Redesigning a minibinder against a perlucin-like protein

A tryptophan, set between a serine and a proline where a helix gives way to a loop, is the landmark of this binding site. The target is a perlucin-like protein from Sabethini mosquitoes, possibly just one domain of it, and the binder has 89 residues. All structures and binding outcomes here are computed, not measured.

Target sequence: MQNIVIIVLLSSIACTFTQNLQCVSNTRYVVPDLIANWYKATEHCNSFGMRLAVITSPEEGALVLEAIKSWPQYDSTTKNFWIGGSDLAEHGVFYWQPTGNRFGYTNWKYGQPDNTNGTEHCVEIRYLPIENELDWYWNDRQCDVKNPFVCENLEPRRVVVMF

Starting binder: MSEWIIVRMGLYEVNEETGYEMPLANFMFMMKRKEVEEKVKKVIKKLNLKDVEIERDENGNVTKVVGYFREEGKLYKILIKFEDKDDDQ

Computed backbone of the complex, before any changes:
Amino acid sequence: MQNIVIIVLLSSIACTFTQNLQCVSNTRYVVPDLIANWYKATEHCNSFGMRLAVITSPEEGALVLEAIKSWPQYDSTTKNFWIGGSDLAEHGVFYWQPTGNRFGYTNWKYGQPDNTNGTEHCVEIRYLPIENELDWYWNDRQCDVKNPFVCENLEPRRVVVMF
Amino acid sequence: MSEWIIVRMGLYEVNEETGYEMPLANFMFMMKRKEVEEKVKKVIKKLNLKDVEIERDENGNVTKVVGYFREEGKLYKILIKFEDKDDDQ
């Protein structure tokens, strides 16, 4: 097992410049520069030794959102990201594919999941303007739609670059 | 013209056989626009970046930096995107 020891001189780029802001290195959740349907997204995360993100608490949800917003390709038009939930194994029963556990904690948009037209079986985290609030919620979606996606690193590493 | 810039950075390990870029870390922070040029030069020098690509907007402001470096025989990529902080979003 190799630890990647890279001292990222974020102090020379990020942390030093922002004096009063936390220099955040989120290595637990990351967004690859890829667009894929839910199945291919699962495959991509697995090929990196990771998994589609599993969210079992509000704290985990916040970390996923941080990774999304930190993604270099992120902009205000990017509103949907695949995560590891589906009801493919038993329609109407949502579970995390990477762990096999049924959903406990959820962050569904009000009225979701609604399985529009009986075809929405995969879970995305989506930015939804609700009348007086703009926030990120879970939504069911057709699994063959292509989205960016969030991978979860099961053994997050400290990234340090030596000079 | 915003005084503050949102900076998003990605660090990747490049698989040279497949071309896939494994994401290692993402970072987001803010900095002052007037500091961007100097800090970009500093990053390029400190990381000894190769094959550097810099994109600029119509006003000459840096919007994107891409570069590569090797460490212990592995190829890494750094991608930096710069976005004006929008007013009243």

Each candidate is made from the best design so far and compared with it. Mutations are always in the binder, and residues belong to the binder unless identified as the target's.

(1) The first candidate combines Leu11Lys, Glu13Lys and Phe29Tyr. Only Phe29, on strand 2, has steady contacts, with target Ile13, Ala14 and Thr18. Given these mutations, the variant is expected to fall far short of the starting design in binding. No reliable pose emerges. A hydroxyl may be unwelcome in this largely nonpolar patch, though the added positive charge could also be responsible.

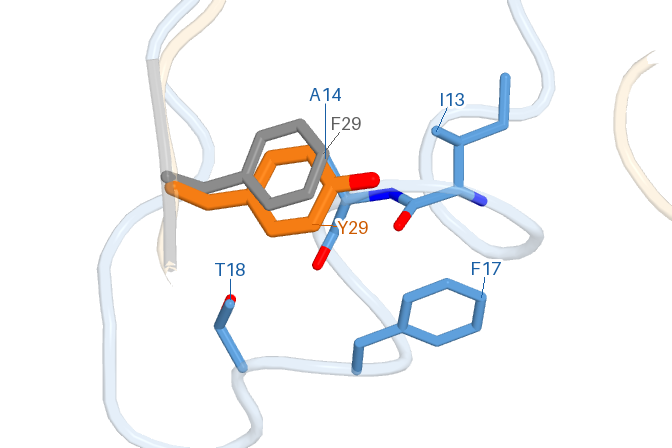
Phe29Tyr, laid onto the earlier pose near target Ile13, Ala14, Phe17 and Thr18, with the old side chain gray, the new one orange and the target's residues blue. The close-ups each come from a single predicted structure, whose polar contacts are dashed; only those that persist from model to model count as bonds in the text.

(2) Leu11His changes a strand 1 residue without a steady partner, and Met28Lys replaces one lying against target Lys69 and Ser70. Should both be made, recognition of the target is predicted to deteriorate. The binder docks differently: His11 meets target Val159 and Val160, hydrogen-bonding to the latter's backbone, while Lys28 has no lasting contact. A new hydrogen bond need not make a better complex.

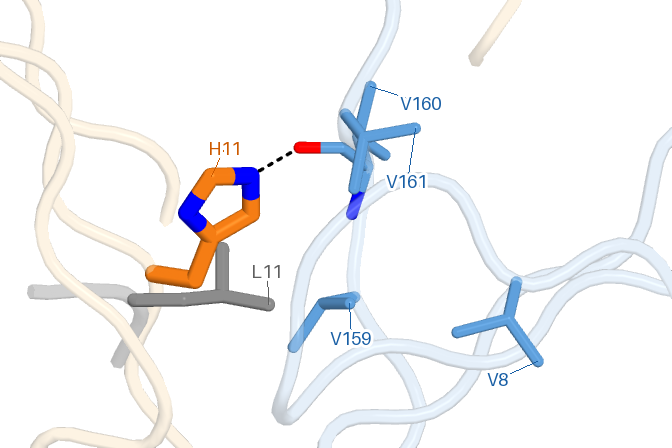
Leu11His with target Val8, Val159, Val160 and Val161.

(3) Tyr20Glu, Ala25Pro and Met30Tyr all lie on strand 2. Tyr20 rests on target Leu34 and His44, whereas Ala25 and Met30 only graze the target. The mutant's predicted binding is diminished. Glu20 moves to target Phe48 and Pro25 meets target Thr27 and Val159, but Tyr12 loses its hydrogen bond to target Asp33. Losing the aromatic ring may cost packing, and proline may distort the strand.

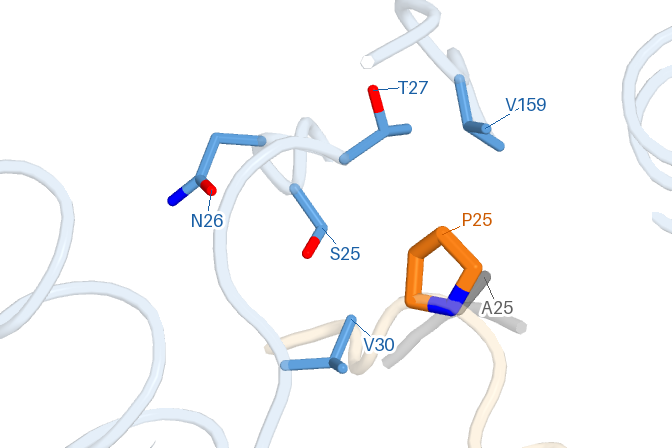
Ala25Pro with target Ser25, Thr27, Val30 and Val159.

(4) This candidate carries Arg8Trp, Met31Leu, Lys46His and Lys81Arg. Arg8 hydrogen-bonds to the backbone of target Lys69 and lies along target Ser70, Trp71, Pro72 and Tyr74. Met31 touches target Phe17, Lys46 meets target Ser12 and Phe163, and Lys81 hydrogen-bonds to target Gln73. Following these mutations, predicted binding is severely impaired, and the placement is uncertain. Arg8 is a plausible cause, since a rigid indole cannot easily copy its reach to the backbone.

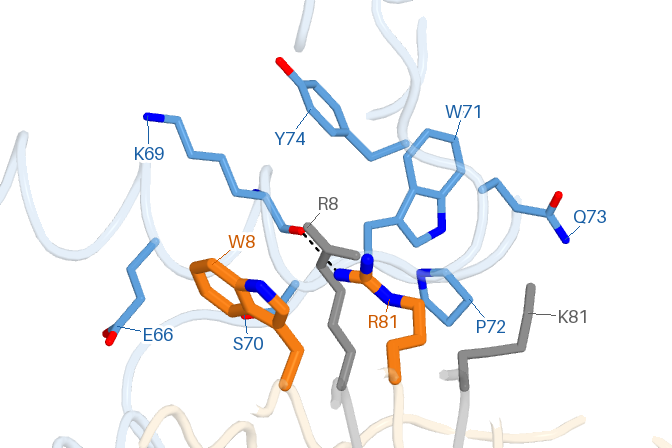
Arg8Trp and Lys81Arg beside target Lys69, Ser70, Trp71, Pro72, Gln73 and Tyr74.

(5) Met22Glu, Lys39Glu and Leu79Ile alter residues resting on target Phe48, Phe17 and Pro72, respectively. Given this set, the variant is expected to bind far less well than the best design so far. No convincing complex forms. Methionine and the stem of lysine offer hydrocarbon to aromatic rings, so shorter, negatively charged glutamates probably make poor substitutes.

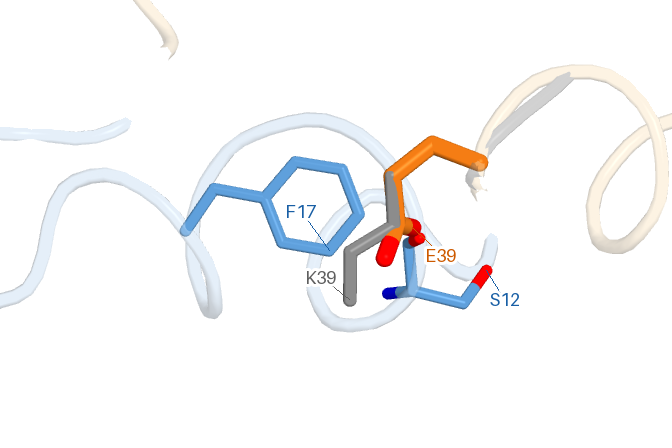
Lys39Glu, laid onto the earlier pose near target Ser12 and Phe17.

(6) Next come Arg8Glu, Phe27Arg, Met28Ala and Leu79Tyr. Phe27 touches target Leu10 and Ser25, and the other old residues line the target's stretch from Lys69 to Tyr74. Should these be made, predicted recognition declines. In a different pose, Arg27 meets target Val24 and the other new side chains find no steady partner. Changing so much around one loop probably removes its hold on the binder.

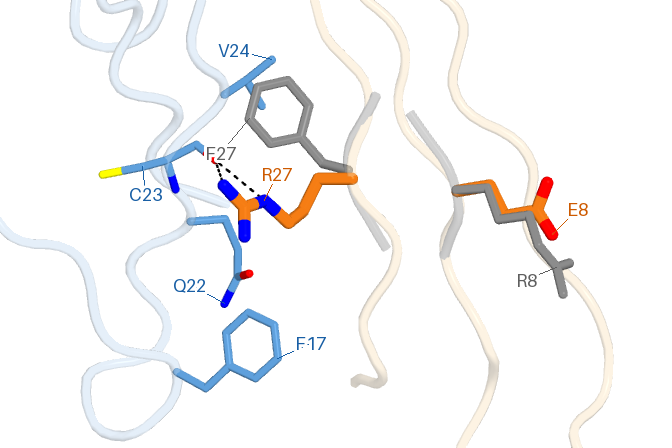
Phe27Arg and Arg8Glu, with the old binder laid onto the new pose, shown with target Phe17, Gln22, Cys23 and Val24.

(7) Gly10Leu, Ala25Asn and Lys42Asn change residues that only brush the target: Gly10 near target Pro72, Ala25 near target Thr27 and Val30, and Lys42 near target Ser12. The mutant's computed binding is greatly diminished, with no dependable pose. Glycine and alanine may sit where there is little room, so a light contact does not imply a free position.

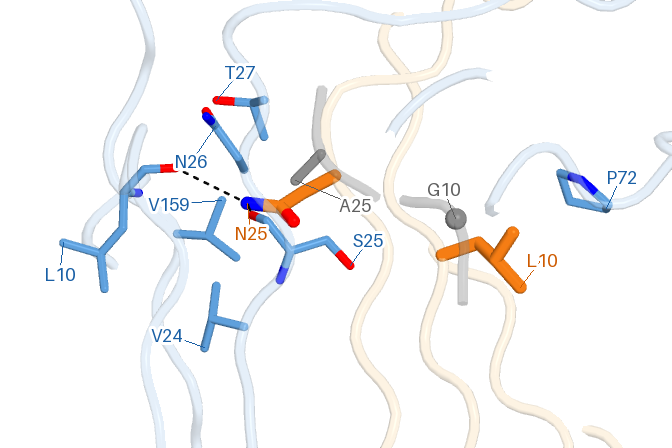
Ala25Asn and Gly10Leu with target Ser25, Thr27, Pro72 and Val159.

(8) Tyr12His, Leu24Tyr and Phe27Leu are tried together. Tyr12 hydrogen-bonds to target Asp33, Leu24 skims target Thr27 and Val30, and Phe27 contacts target Leu10 and Ser25. Following these mutations, modelled binding is much weaker, and the binder cannot be placed reliably. Histidine may be too short to reach the aspartate, and leucine lacks phenylalanine's flat face.

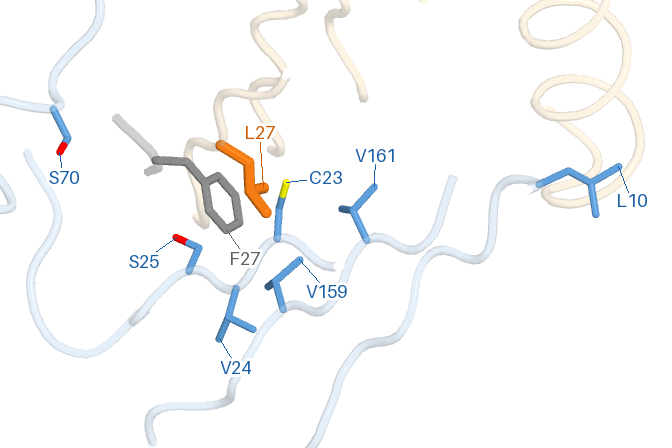
Phe27Leu with target Leu10, Cys23, Ser25 and Val161.

(9) Arg8Asn, Asn26Tyr and Phe29Asn replace the arginine at the target's Trp71 loop, the asparagine against target Ser70 and the ring on target Ile13 and Ala14. Given these mutations, the variant is expected to trail the best design so far. The pose changes, leaving Asn8 unengaged, Tyr26 on target Pro72 and Asn29 on target Phe163. Small amides probably cannot replace the broad contacts of Arg8 and Phe29.

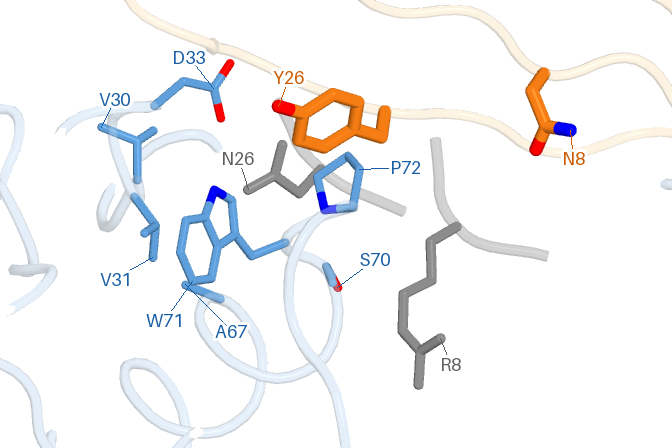
Asn26Tyr and Arg8Asn with target Ala67, Ser70, Trp71 and Pro72.

(10) Leu11His returns with Asn26Ser and Lys45Glu. Of the old residues, only Asn26 has a steady partner, target Ser70. Should these be made, recognition is predicted to improve. Ser26 keeps that contact and adds a hydrogen bond, while His11 and Glu45 make no steady contact. The short hydroxyl side chain is the likeliest contributor, though it is not tested alone. All three mutations are carried forward.

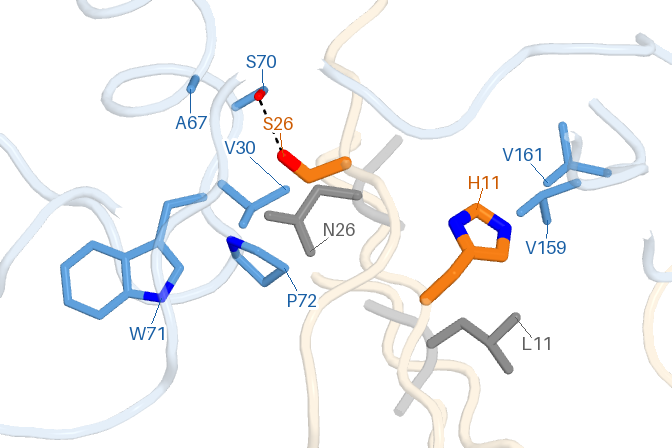
Asn26Ser and Leu11His with target Ser70, Trp71, Val159 and Val161.

(11) Phe27Tyr and Lys46Arg change residues that now rest on target Val161 and Met162, respectively. The mutant's predicted binding is essentially preserved. Tyr27 lies against target Ser25, and Arg46 has no steady partner. Position 27 seems to tolerate a hydroxyl on its ring, but neither mutation is adopted here.

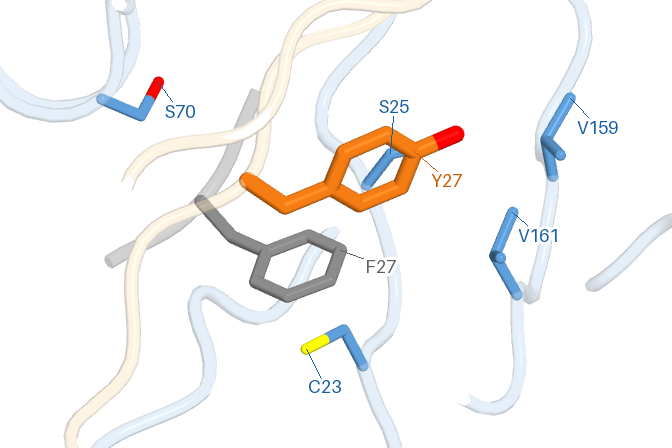
Phe27Tyr with target Cys23, Ser25, Val159 and Val161.

(12) Phe27Tyr is now joined by Met28Lys, Glu71Lys and Glu83Gln. Phe27 touches target Val161, Met28 touches target Lys69 and Ser70, and neither glutamate has a steady contact. Following these mutations, predicted binding improves, and all four are kept. Lys28 stays on target Ser70, Tyr27 and Lys71 only graze the target, and Gln83 remains unengaged. These contacts do not explain the gain, although the more positive overall charge might contribute. Met28Lys also appears in candidate 2, so it cannot be judged apart from its companions.

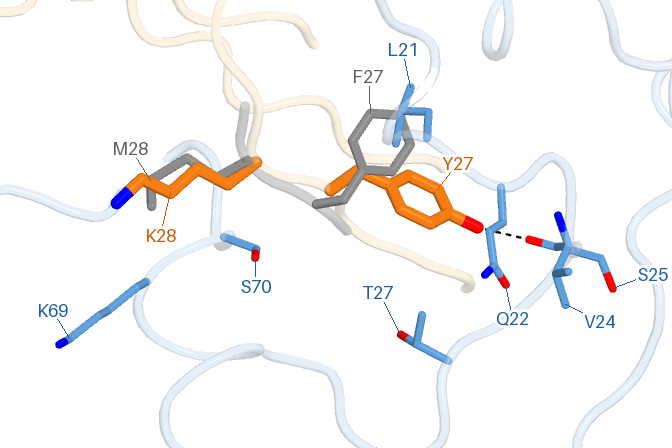
Phe27Tyr and Met28Lys with target Val24, Ser25, Lys69 and Ser70.

(13) This candidate has Met22Leu, Pro23Val, Tyr27Met and Lys71Phe. Met22 covers target Phe48 and Met50, and Pro23 fits against target Val30, Val31, Pro32 and Phe48. Tyr27 and Lys71 make only light contact. Given these mutations, the variant is expected to fall short of the best design so far. Leu22 loses target Met50, Val23 loses target Val31 and Phe48, and Lys81 no longer hydrogen-bonds to target Gln73. Met27 gains packing on target Ala14 and Ser25, and Phe71 on target Val5, apparently without compensating. Shape seems to matter as well as hydrophobicity.

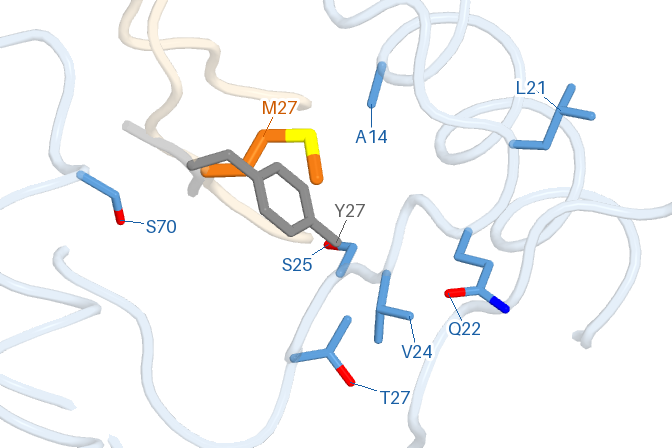
Tyr27Met with target Ala14, Val24, Ser25 and Ser70.

(14) Ile6Val, on strand 1, and Val62Ile, in a loop, change residues with no steady target contact. Should both be made, recognition is predicted to improve, and the pair is carried forward. Neither new residue engages the target, so direct contacts offer no explanation. A subtle adjustment of the binder's own packing is possible.

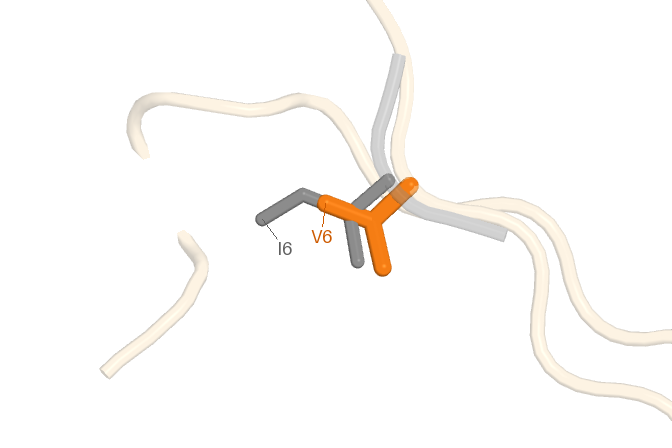
Ile6Val, with no target residue close enough to be drawn.

(15) Lys46Arg changes a helix residue now lying on target Ile13, and Asn48Asp a loop residue without a steady partner. The mutant's computed binding is about the same. Arg46 keeps the contact, presumably through its similar aliphatic stem, and Asp48 stays unengaged. Neither is retained.

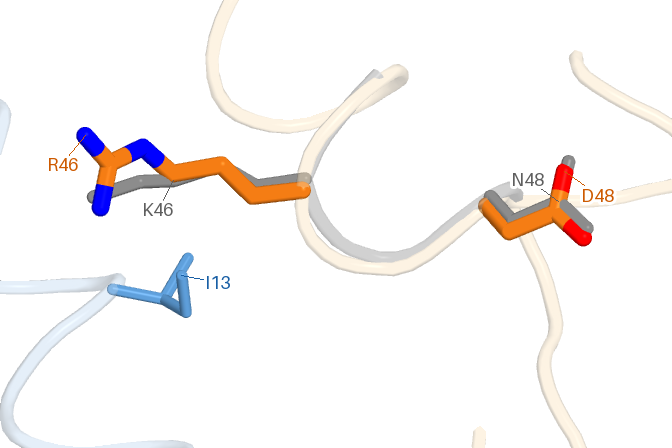
Lys46Arg and Asn48Asp with target Ile13.

(16) Glu21Thr, Tyr27Phe, Phe29Leu and Lys81Arg are combined. Glu21 sits near the like-charged target Asp33, and Tyr27 now hydrogen-bonds to target Ser11 and Ser25. Phe29 contacts target Ala14, Phe17, Thr18 and Cys23, while Lys81 hydrogen-bonds to target Gln73. Following these mutations, predicted binding is severely impaired. The pose shifts: Phe27 packs without the hydroxyl's bonds, Leu29 merely brushes target Phe17, and Arg8 loses target Ser70 and Trp71. New hydrogen bonds from Thr21's backbone to target His44 and from Arg81 to the target's backbone do not appear to repay these losses.

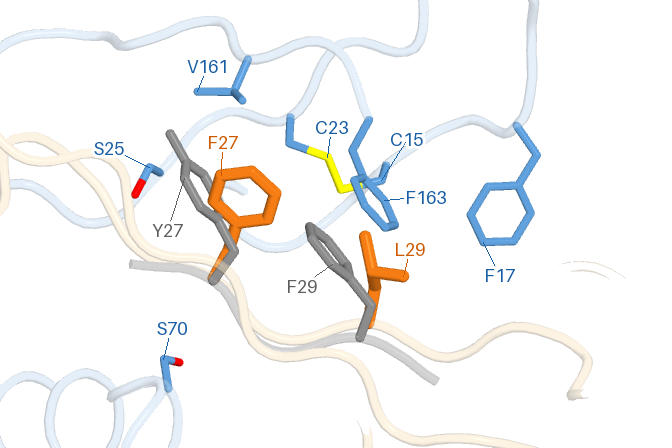
Tyr27Phe and Phe29Leu with target Phe17, Cys23, Ser25 and Val161.

Candidate 14 is the best overall, with a confidently modelled interface and far better predicted binding than the start. It carries Ile6Val, Leu11His, Asn26Ser, Phe27Tyr, Met28Lys, Lys45Glu, Val62Ile, Glu71Lys and Glu83Gln.

Final binder: MSEWIVVRMGHYEVNEETGYEMPLASYKFMMKRKEVEEKVKKVIEKLNLKDVEIERDENGNITKVVGYFRKEGKLYKILIKFQDKDDDQ

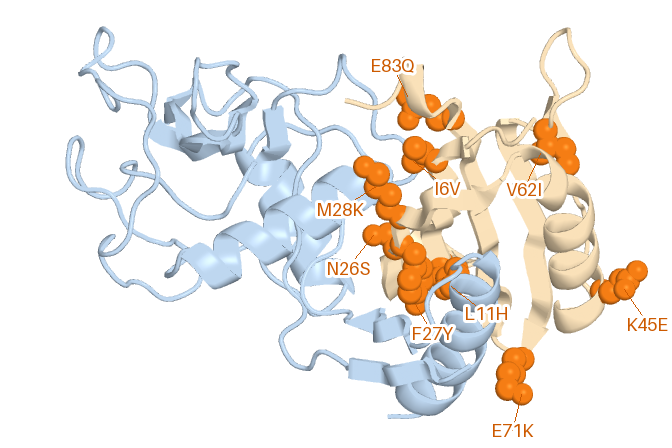
The final complex, with the target pale blue, the binder pale orange and the side chains that differ from the start as orange spheres.

Because mutations come in groups, the preferences at individual positions remain inferences. Around the target's Trp71 loop, the predictions favor Arg8 reaching the backbone of target Lys69, a small hydroxyl at position 26 for target Ser70, and Leu79 and Lys81 against target Pro72. The target's nonpolar helix from Leu9 to Phe17 suits Phe29, supported by hydrocarbon from Met31, Lys39, Val43 and Leu47. Position 27 favors an aromatic ring, with tyrosine able to bond to target Ser11 and Ser25. Met22 and Pro23 fit the patch around target Phe48, while Tyr12 and Tyr20 supply hydrogen bonding and packing at target Asp33, Leu34 and His44.

The predictions disfavor designs that replace Arg8 or Phe29, put glutamate against the target's aromatic rings, enlarge Gly10 or Ala25, or give up the ring at position 27. They favor modest changes that keep these contacts and the pose intact.